# An antibody Fv against a Mesorhizobium restriction endonuclease

The surface covered by this antibody Fv comprised the end of a helix, the long loop following it, a strand and a second loop. The target was a restriction endonuclease, possibly a single domain of it, from an unclassified Mesorhizobium. All structures and binding effects described here were calculated, and none was measured.

Target sequence: MGRLLLLWQDASISTKSIDVSCDLPAAIGLGRATIGCAHVYNQRARGFAATAPLIIGRSMHSSISSHCAGAERVPKAAQAEITQVIAAIDVVAGRGTAPRIRDQFITGLKGRGWSGEVPVSRDSDMTITSMKDGIGLCMQTGNMARMYADLIKLQTLYLDNAITAAVIVLPSQPLALQIGDNIAQATRLERELEIFRKAYHVPTLLIALE

Starting Fv: VH: EVQLEQSGAELMKPGASVKISCKATGYTLTDYAMEWIKQRPGHSLEWIGEISLAAGETYYNEKVKGKVTFTADASSNTAYMQLSSLTSEDSAVYYCARRDSGFDYWGQGTTLTVSS VL: DIELTQSPATLSVTPGDSVSLSCRASQSVRFNLHWYQQKSHESPRLLIKYVSFLESGIPSRFSGSGSGTDFTLSINSVETEDFGVYFCQQRLIGEATFGGGTKLDIK

Structure prediction before any mutation:
């Protein structure tokens, strides 16, 4: 209980700031470059940075990219849980394996207290994949057009104050090519989020499966 | 088809220890966090804590620090809660519950009576 | 520590009445609020998750509303099987907290 409060504490945030446009990322007195995770994504020119595995697992790798200060807004404990779950996936990637990858990922999240599907609105059967402690999560291993629906769903929840930040988990381009045709992939989404910056301004951590 | 079956009622003397079991059927225990809740007669529900077998972690309400220990046996799909140094204030119904987007499945409860 | 205060403590109604049960949090829990029903001699049952989303199998006469610190469970046209105690529960971060409960009694 004290551990979770410290992980969610606002000690790393002097003033909460939600950027409606990514042109003014969370200007919380520290500036963009003073937050540890900001160095990672600024250094990589908006690219993905490899996660450091603390887990003995060795099957699936991951890398991260930050949108609208997502790496600052998603608590480190949540990031660690998600990357540990990814590292425990033992499916060898290939065509037709996406369902097994998704099943192991969702099972691993639920075992760490993440929810099942969360409705986007009381009047709709649209859902996001999971949620924990105000962090909404979408995993997308299907057709690439579905990435954009995930963005709209997360933006809706964010504007409704149902989430404070988001995580999107999807294949890297090489992995997407291994599992099917026209599969959602992280590098494309990252580039397109620059174009959509004003329309999608949820603090979001992109996690690429590798 | 998901069920949580708890061990039966216990009558204990002050100072003893007791271990309450919660057997899960219809799902694998490591796939969800397990919660433990206390309810004294005429009182509200009190969250005791959580065990995440997948993460290898336990979390306890500060009020029960030192009183309660959670364990689990994946091979029998069973979670356990041990209460030590029993007092009359430990007399309650104890529930296990599965965490999803709330506590979606509950055990039937285990009544613990501590009397001299 | 987030405290949940439910009111009234007891509500006596006749079947067919519509009722509203209040839950107030000592600080914002956003949408991290769930409702449970406990009938006499039974385990609690999840009714509503995330303020307003009915759990599968829960009758549509139940609804939830609110956000932040003030939440309401509504029962439209109470039926005899609805009598019991209703608890709100929050879990914004880590620790779960339950309200004191509202007992729904037959008048």

Numbering runs sequentially along each chain. Antibody residues are marked heavy or light, and each variant was compared with the incumbent, the best design up to that point.

At the start, the heavy chain met target Thr107, Lys110, Gly111 and Arg112 in the helix, and Gly113 and Gly116 beyond it. The light chain covered target Val118, Pro119, Ser121, Arg122, Met131, Ala162 and Thr164.

## The helix end and the long loop

Heavy Arg99→Gln, in CDR-H3, improved predicted binding and was kept. Arginine had lain against target Gly113 and hydrogen-bonded to its backbone, whereas glutamine only grazed it. Heavy Ala33 gained a backbone hydrogen bond with target Lys110, so the shorter, neutral side chain may have let CDR-H1 settle against the helix.

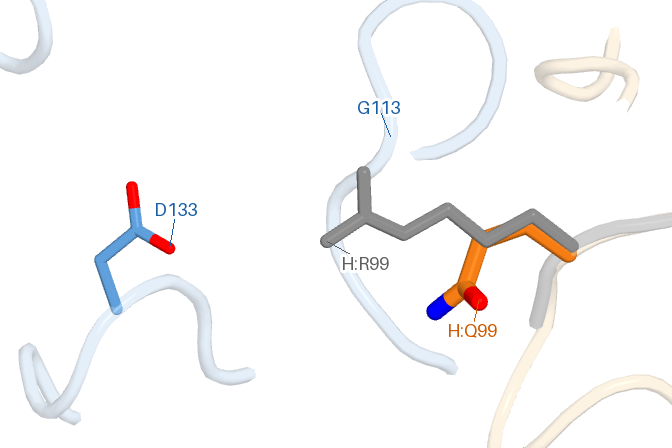
Heavy Arg99→Gln near target Gly113 and Asp133, with the old side chain gray, the new one orange and target residues blue. Throughout, dashed lines are the polar contacts of just the one model drawn; the description keeps to bonds found in a majority of the models.

Light Ser52→Phe/Phe53→Trp, in CDR-L2, was favored by the calculation and became the incumbent. Ser52 had scarcely reached target Arg122. Phe52 took over the Pro119, Ser121 and Arg122 patch from the old Phe53, while Trp53 lay against target Glu117, Val118, Pro119 and Thr127. Heavy Ser101 also gained a hydrogen bond to the target Gly116 backbone, and light Phe31 reached target Leu157. Broader aromatic coverage of the loop probably helped, although the two changes could not be credited separately.

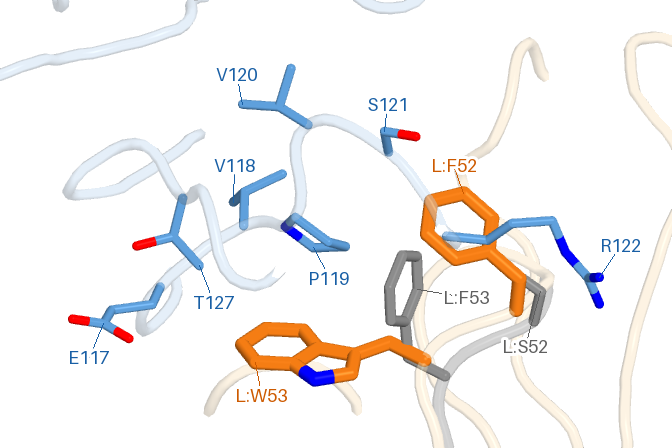
Light Ser52→Phe/Phe53→Trp beside target Glu117 through Arg122 and Thr127.

For heavy Asp31→His, in CDR-H1, the predicted effect was positive, and the change was carried forward. Both residues rested on target Thr107 and made a backbone-to-backbone hydrogen bond with Gly111, so the contacts did not explain the gain.

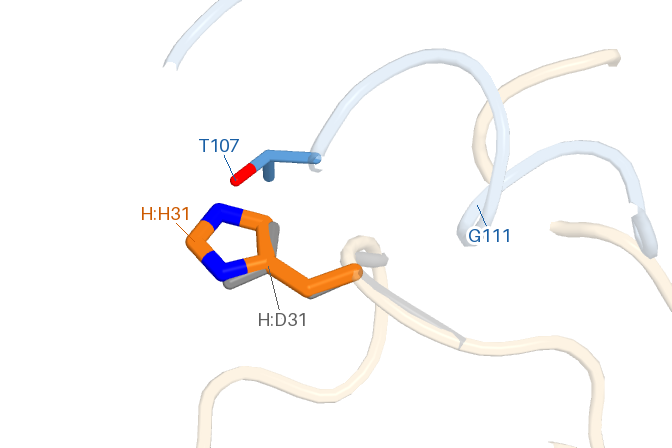
Heavy Asp31→His with target Thr107 and Gly111.

## The surface under the light chain

Light Tyr50→Leu/Gly94→Arg was strongly disfavored by the calculation and was discarded. Tyr50 had covered target Val118, Pro119 and Met131, and the backbone of Gly94, in CDR-L3, had hydrogen-bonded to target Asp133. The variant could not be placed reliably on the target, leaving its contacts unknown. Losing the ring or crowding the glycine site could each have been responsible.

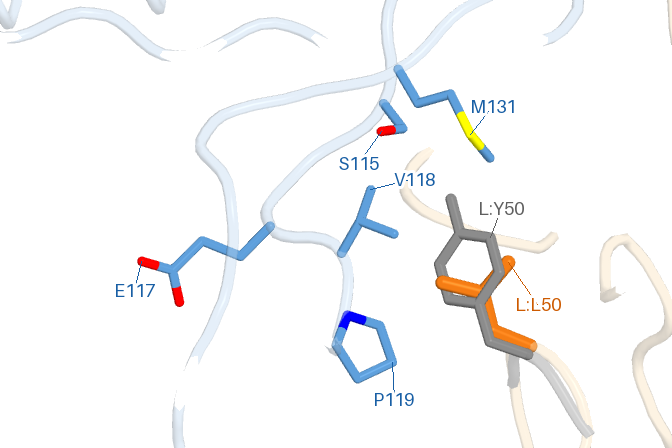
Light Tyr50→Leu, laid onto the earlier design's pose, near target Val118, Pro119 and Met131.

Predicted binding was reduced by light Arg30→Tyr, in CDR-L1, so arginine stayed. Tyrosine still touched target Asn161 and Ala162 but lacked arginine's hydrogen bond to the Asn161 backbone. A backbone hydrogen bond from light framework Gly64 to target Arg122 also disappeared. A long, flexible donor seemed to suit this loop better than a rigid ring.

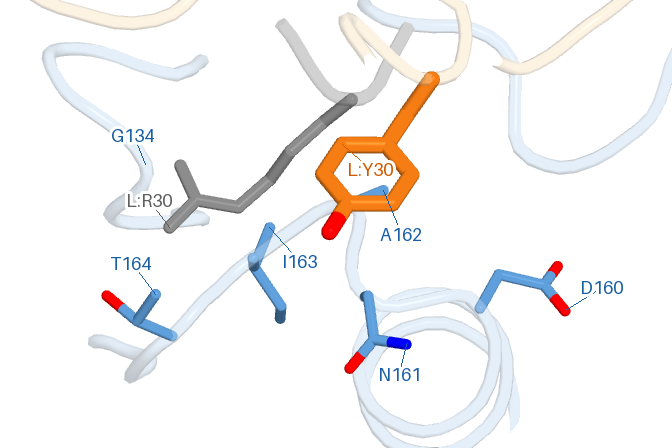
Light Arg30→Tyr beside target Asn161, Ala162 and their neighbors.

Heavy Glu57→Leu/light Phe31→Glu had a negative predicted effect and was dropped. Leucine removed a like-charge approach to target Glu81 but found no steady partner. Light Phe31 had lain against target Val118, Met131 and Ala162, whereas glutamate only brushed Ala162, and the binder shifted. A charge on this nonpolar patch was the likelier cause, though neither change was tested alone.

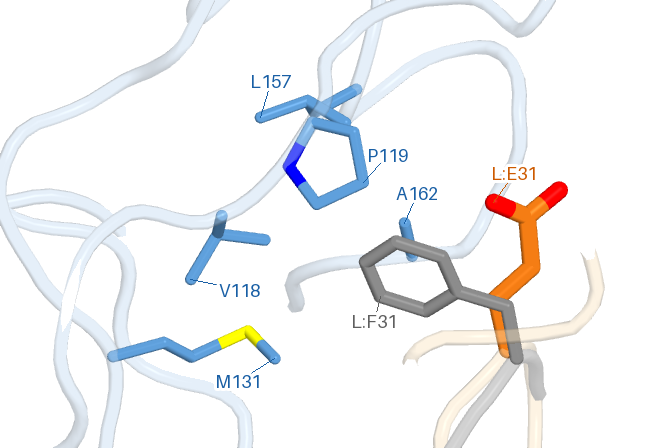
Light Phe31→Glu near target Val118, Met131 and Ala162.

The calculation disfavored light Trp53→Asn, and tryptophan was retained. Its indole had spanned target Glu117, Pro119 and Thr127, while asparagine reached only Pro119. This single change suggested that the site needed a side chain broad enough to bridge loop and strand.

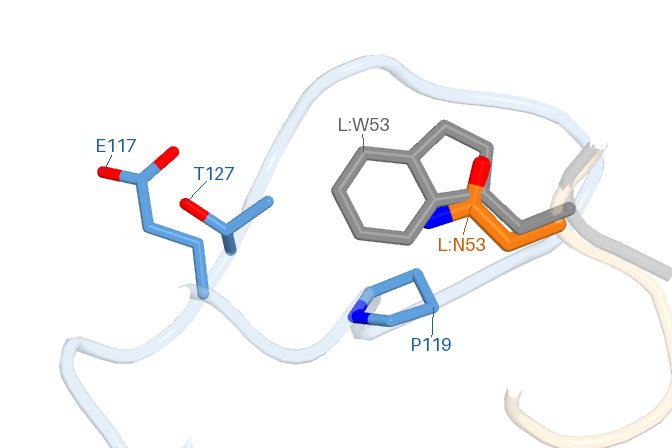
Light Trp53→Asn with target Glu117, Pro119 and Thr127.

## The tip of the helix

With heavy Ala33→Val, predicted binding was improved, and this variant became the incumbent. Alanine had made only glancing contact with target Lys110, Gly111 and Gly113. Valine's contacts were also faint but extended to Arg112. It may have filled a little space at the helix end, although the contacts offered little evidence.

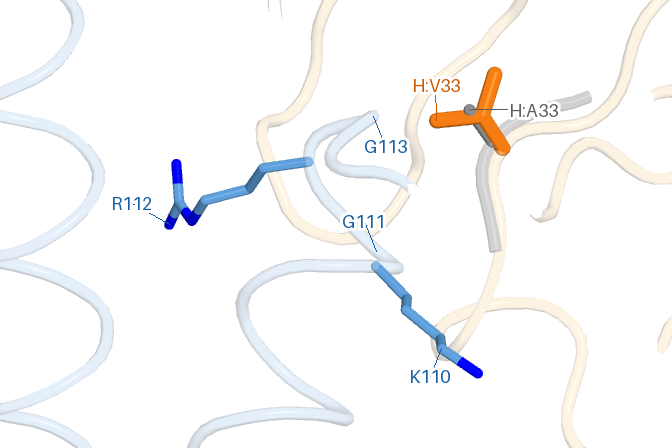
Heavy Ala33→Val beside target Lys110 through Gly113.

## The loops and strand facing the light CDRs

Light Arg30→Gly/Phe52→Arg/Ile93→Leu greatly reduced predicted binding and was not kept. Arg30 had touched target Asn161 and Ala162, Phe52 had covered Pro119, Ser121 and Arg122, and Ile93 had rested on Asp133. None of the replacements held a steady contact. The binder moved, separating light Phe31 from target Met131 and light Trp53 from target Glu117, and breaking heavy Ser101's hydrogen bond to the Glu117 backbone. Arginine at light 52 may have been repelled by target Arg122, but any of the changes could have contributed.

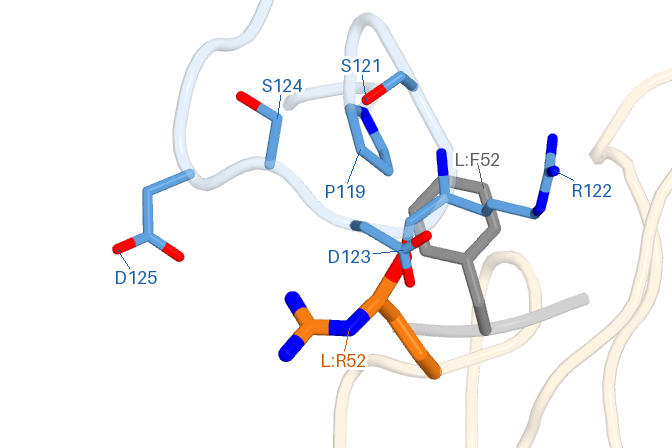
Light Phe52→Arg near target Pro119, Ser121 and Arg122.

The predicted effect of light Phe31→Ile/Tyr50→Phe/Glu55→Asp was positive, and all three changes entered the incumbent. Ile31 kept target Met131 and Ala162 but gave up Val118. Phe50 still covered target Val118, Pro119 and Met131, without tyrosine's hydrogen bond to Ser115. Neither acid at light 55 engaged the target steadily. Since contacts were only lost, they did not account for the gain, but the nonpolar patch remained under nonpolar side chains.

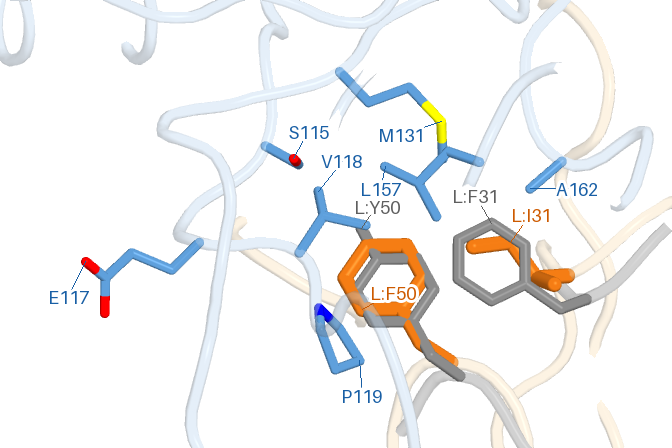
Light Phe31→Ile/Tyr50→Phe with target Ser115, Val118, Pro119, Met131 and Ala162.

## The helix and backbone facing the heavy CDRs

Heavy Ala54→Trp, in CDR-H2, left predicted binding essentially unchanged, so alanine stayed. Alanine had touched target Gly111 and made a backbone hydrogen bond to Arg112. Tryptophan lost that bond but spread over target Val85, Ala88, Gly108, Gly111 and Arg112, while heavy Glu57 gained a salt bridge with Arg112. The wider contact brought no net predicted benefit.

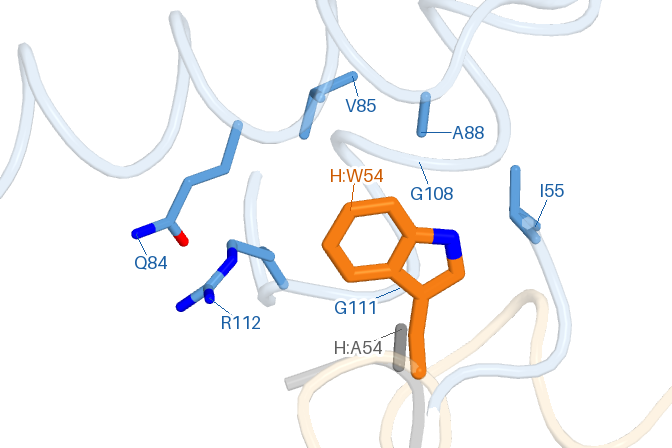
Heavy Ala54→Trp, with the old binder laid onto the new pose, near target Val85, Ala88, Gly108, Gly111 and Arg112.

Heavy Ser101→Asn, in CDR-H3, was disfavored by the calculation and set aside. Both residues hydrogen-bonded to the backbone of target Gly116 and Glu117. Asparagine also pressed against Gly116, and light Trp53 lost contact with target Thr127. The extra bulk may have disturbed the neighboring light-chain fit.

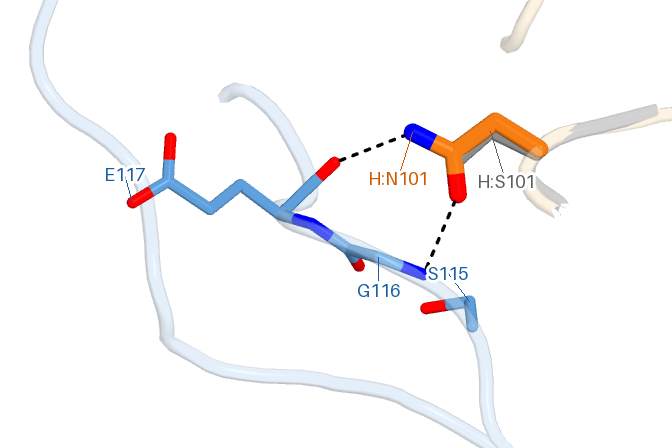
Heavy Ser101→Asn, with the old binder laid onto the new pose, beside target Ser115, Gly116 and Glu117.

For heavy Tyr32→Met the predicted effect was neutral, and the incumbent stood. Both side chains lay against target Lys110, suggesting that this contact did not require a ring.

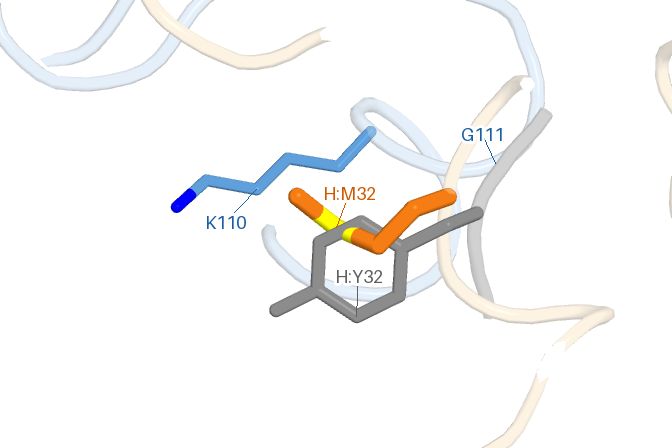
Heavy Tyr32→Met with target Lys110 and Gly111.

Predicted binding was about the same after heavy Ala55→Glu, which was not adopted. Glutamate kept alanine's contact with target Arg112 and added Ala49, but came close to the like charge of target Glu81. The binder shifted, and heavy Ala54 lost its backbone hydrogen bond to Arg112. Gains and losses may have cancelled.

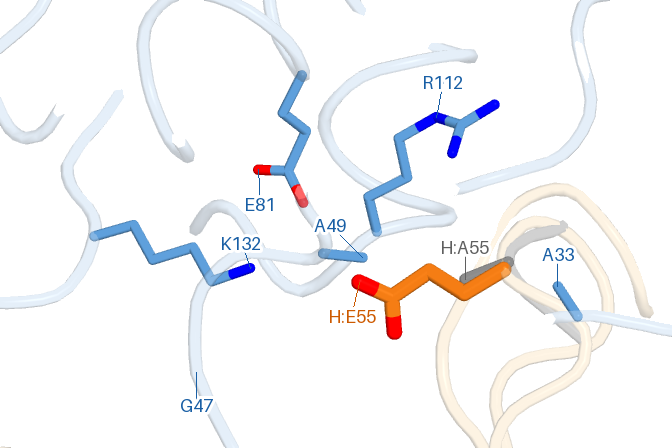
Heavy Ala55→Glu, with the old binder laid onto the new pose, near target Ala49, Glu81 and Arg112.

Heavy Ala55→Gly was neither favored nor disfavored by the calculation, and alanine remained. Where alanine had rested on target Arg112, glycine only skimmed Gly111 and Arg112. The binder shifted, bringing heavy Glu57 near target Glu81. Together with the glutamate variant, this suggested that the side chain at heavy 55 mattered little.

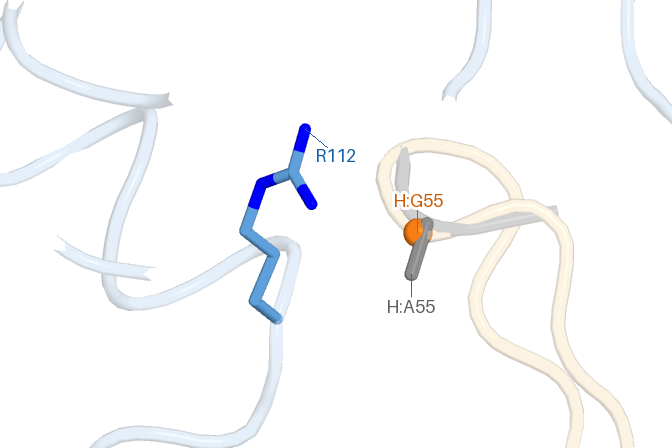
Heavy Ala55→Gly, with the old binder laid onto the new pose, beside target Arg112.

## The complete interface

The best design carried heavy Asp31→His/Ala33→Val/Arg99→Gln and light Phe31→Ile/Tyr50→Phe/Ser52→Phe/Phe53→Trp/Glu55→Asp. Its predicted binding was greatly improved over the start, and its interface was modelled with confidence.

Final Fv: VH: EVQLEQSGAELMKPGASVKISCKATGYTLTHYVMEWIKQRPGHSLEWIGEISLAAGETYYNEKVKGKVTFTADASSNTAYMQLSSLTSEDSAVYYCARQDSGFDYWGQGTTLTVSS VL: DIELTQSPATLSVTPGDSVSLSCRASQSVRINLHWYQQKSHESPRLLIKFVFWLDSGIPSRFSGSGSGTDFTLSINSVETEDFGVYFCQQRLIGEATFGGGTKLDIK

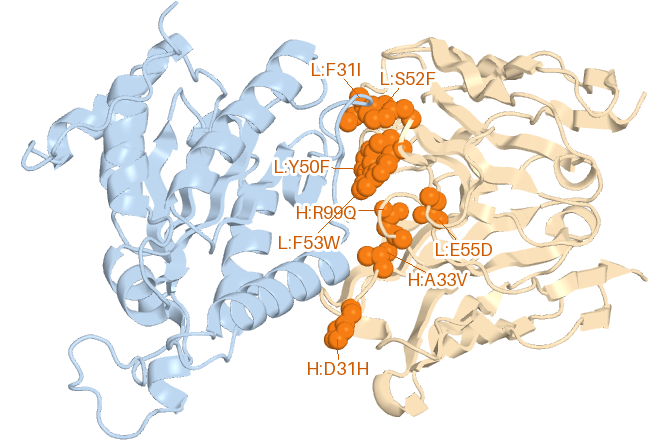
The final complex, with the target pale blue, the binder pale orange and side chains that differ from the start as orange spheres.

On the light chain, the predictions favored aromatic side chains around target Pro119: phenylalanines at 50 and 52, and a broad tryptophan at 53 reaching Thr127. They also favored a nonpolar residue at light 31 over target Met131 and Ala162, and arginine at light 30 beside Asn161. Of these, only positions 30 and 53 were tested singly.

On the heavy chain, they favored His31 and Val33 at the helix end, neutral Gln99, and a small hydrogen-bonding residue at 101 against the target Gly116–Glu117 backbone. Heavy Asp100, never varied, formed a salt bridge with target Lys110, while heavy 32, 54 and 55 tolerated the substitutions tried. The predictions argued against shrinking light 53, enlarging heavy 101 or putting tyrosine at light 30. Less certainly, because other changes came with them, they also argued against a charge at light 31 or 52, removing the ring at light 50, and bulk at light 94.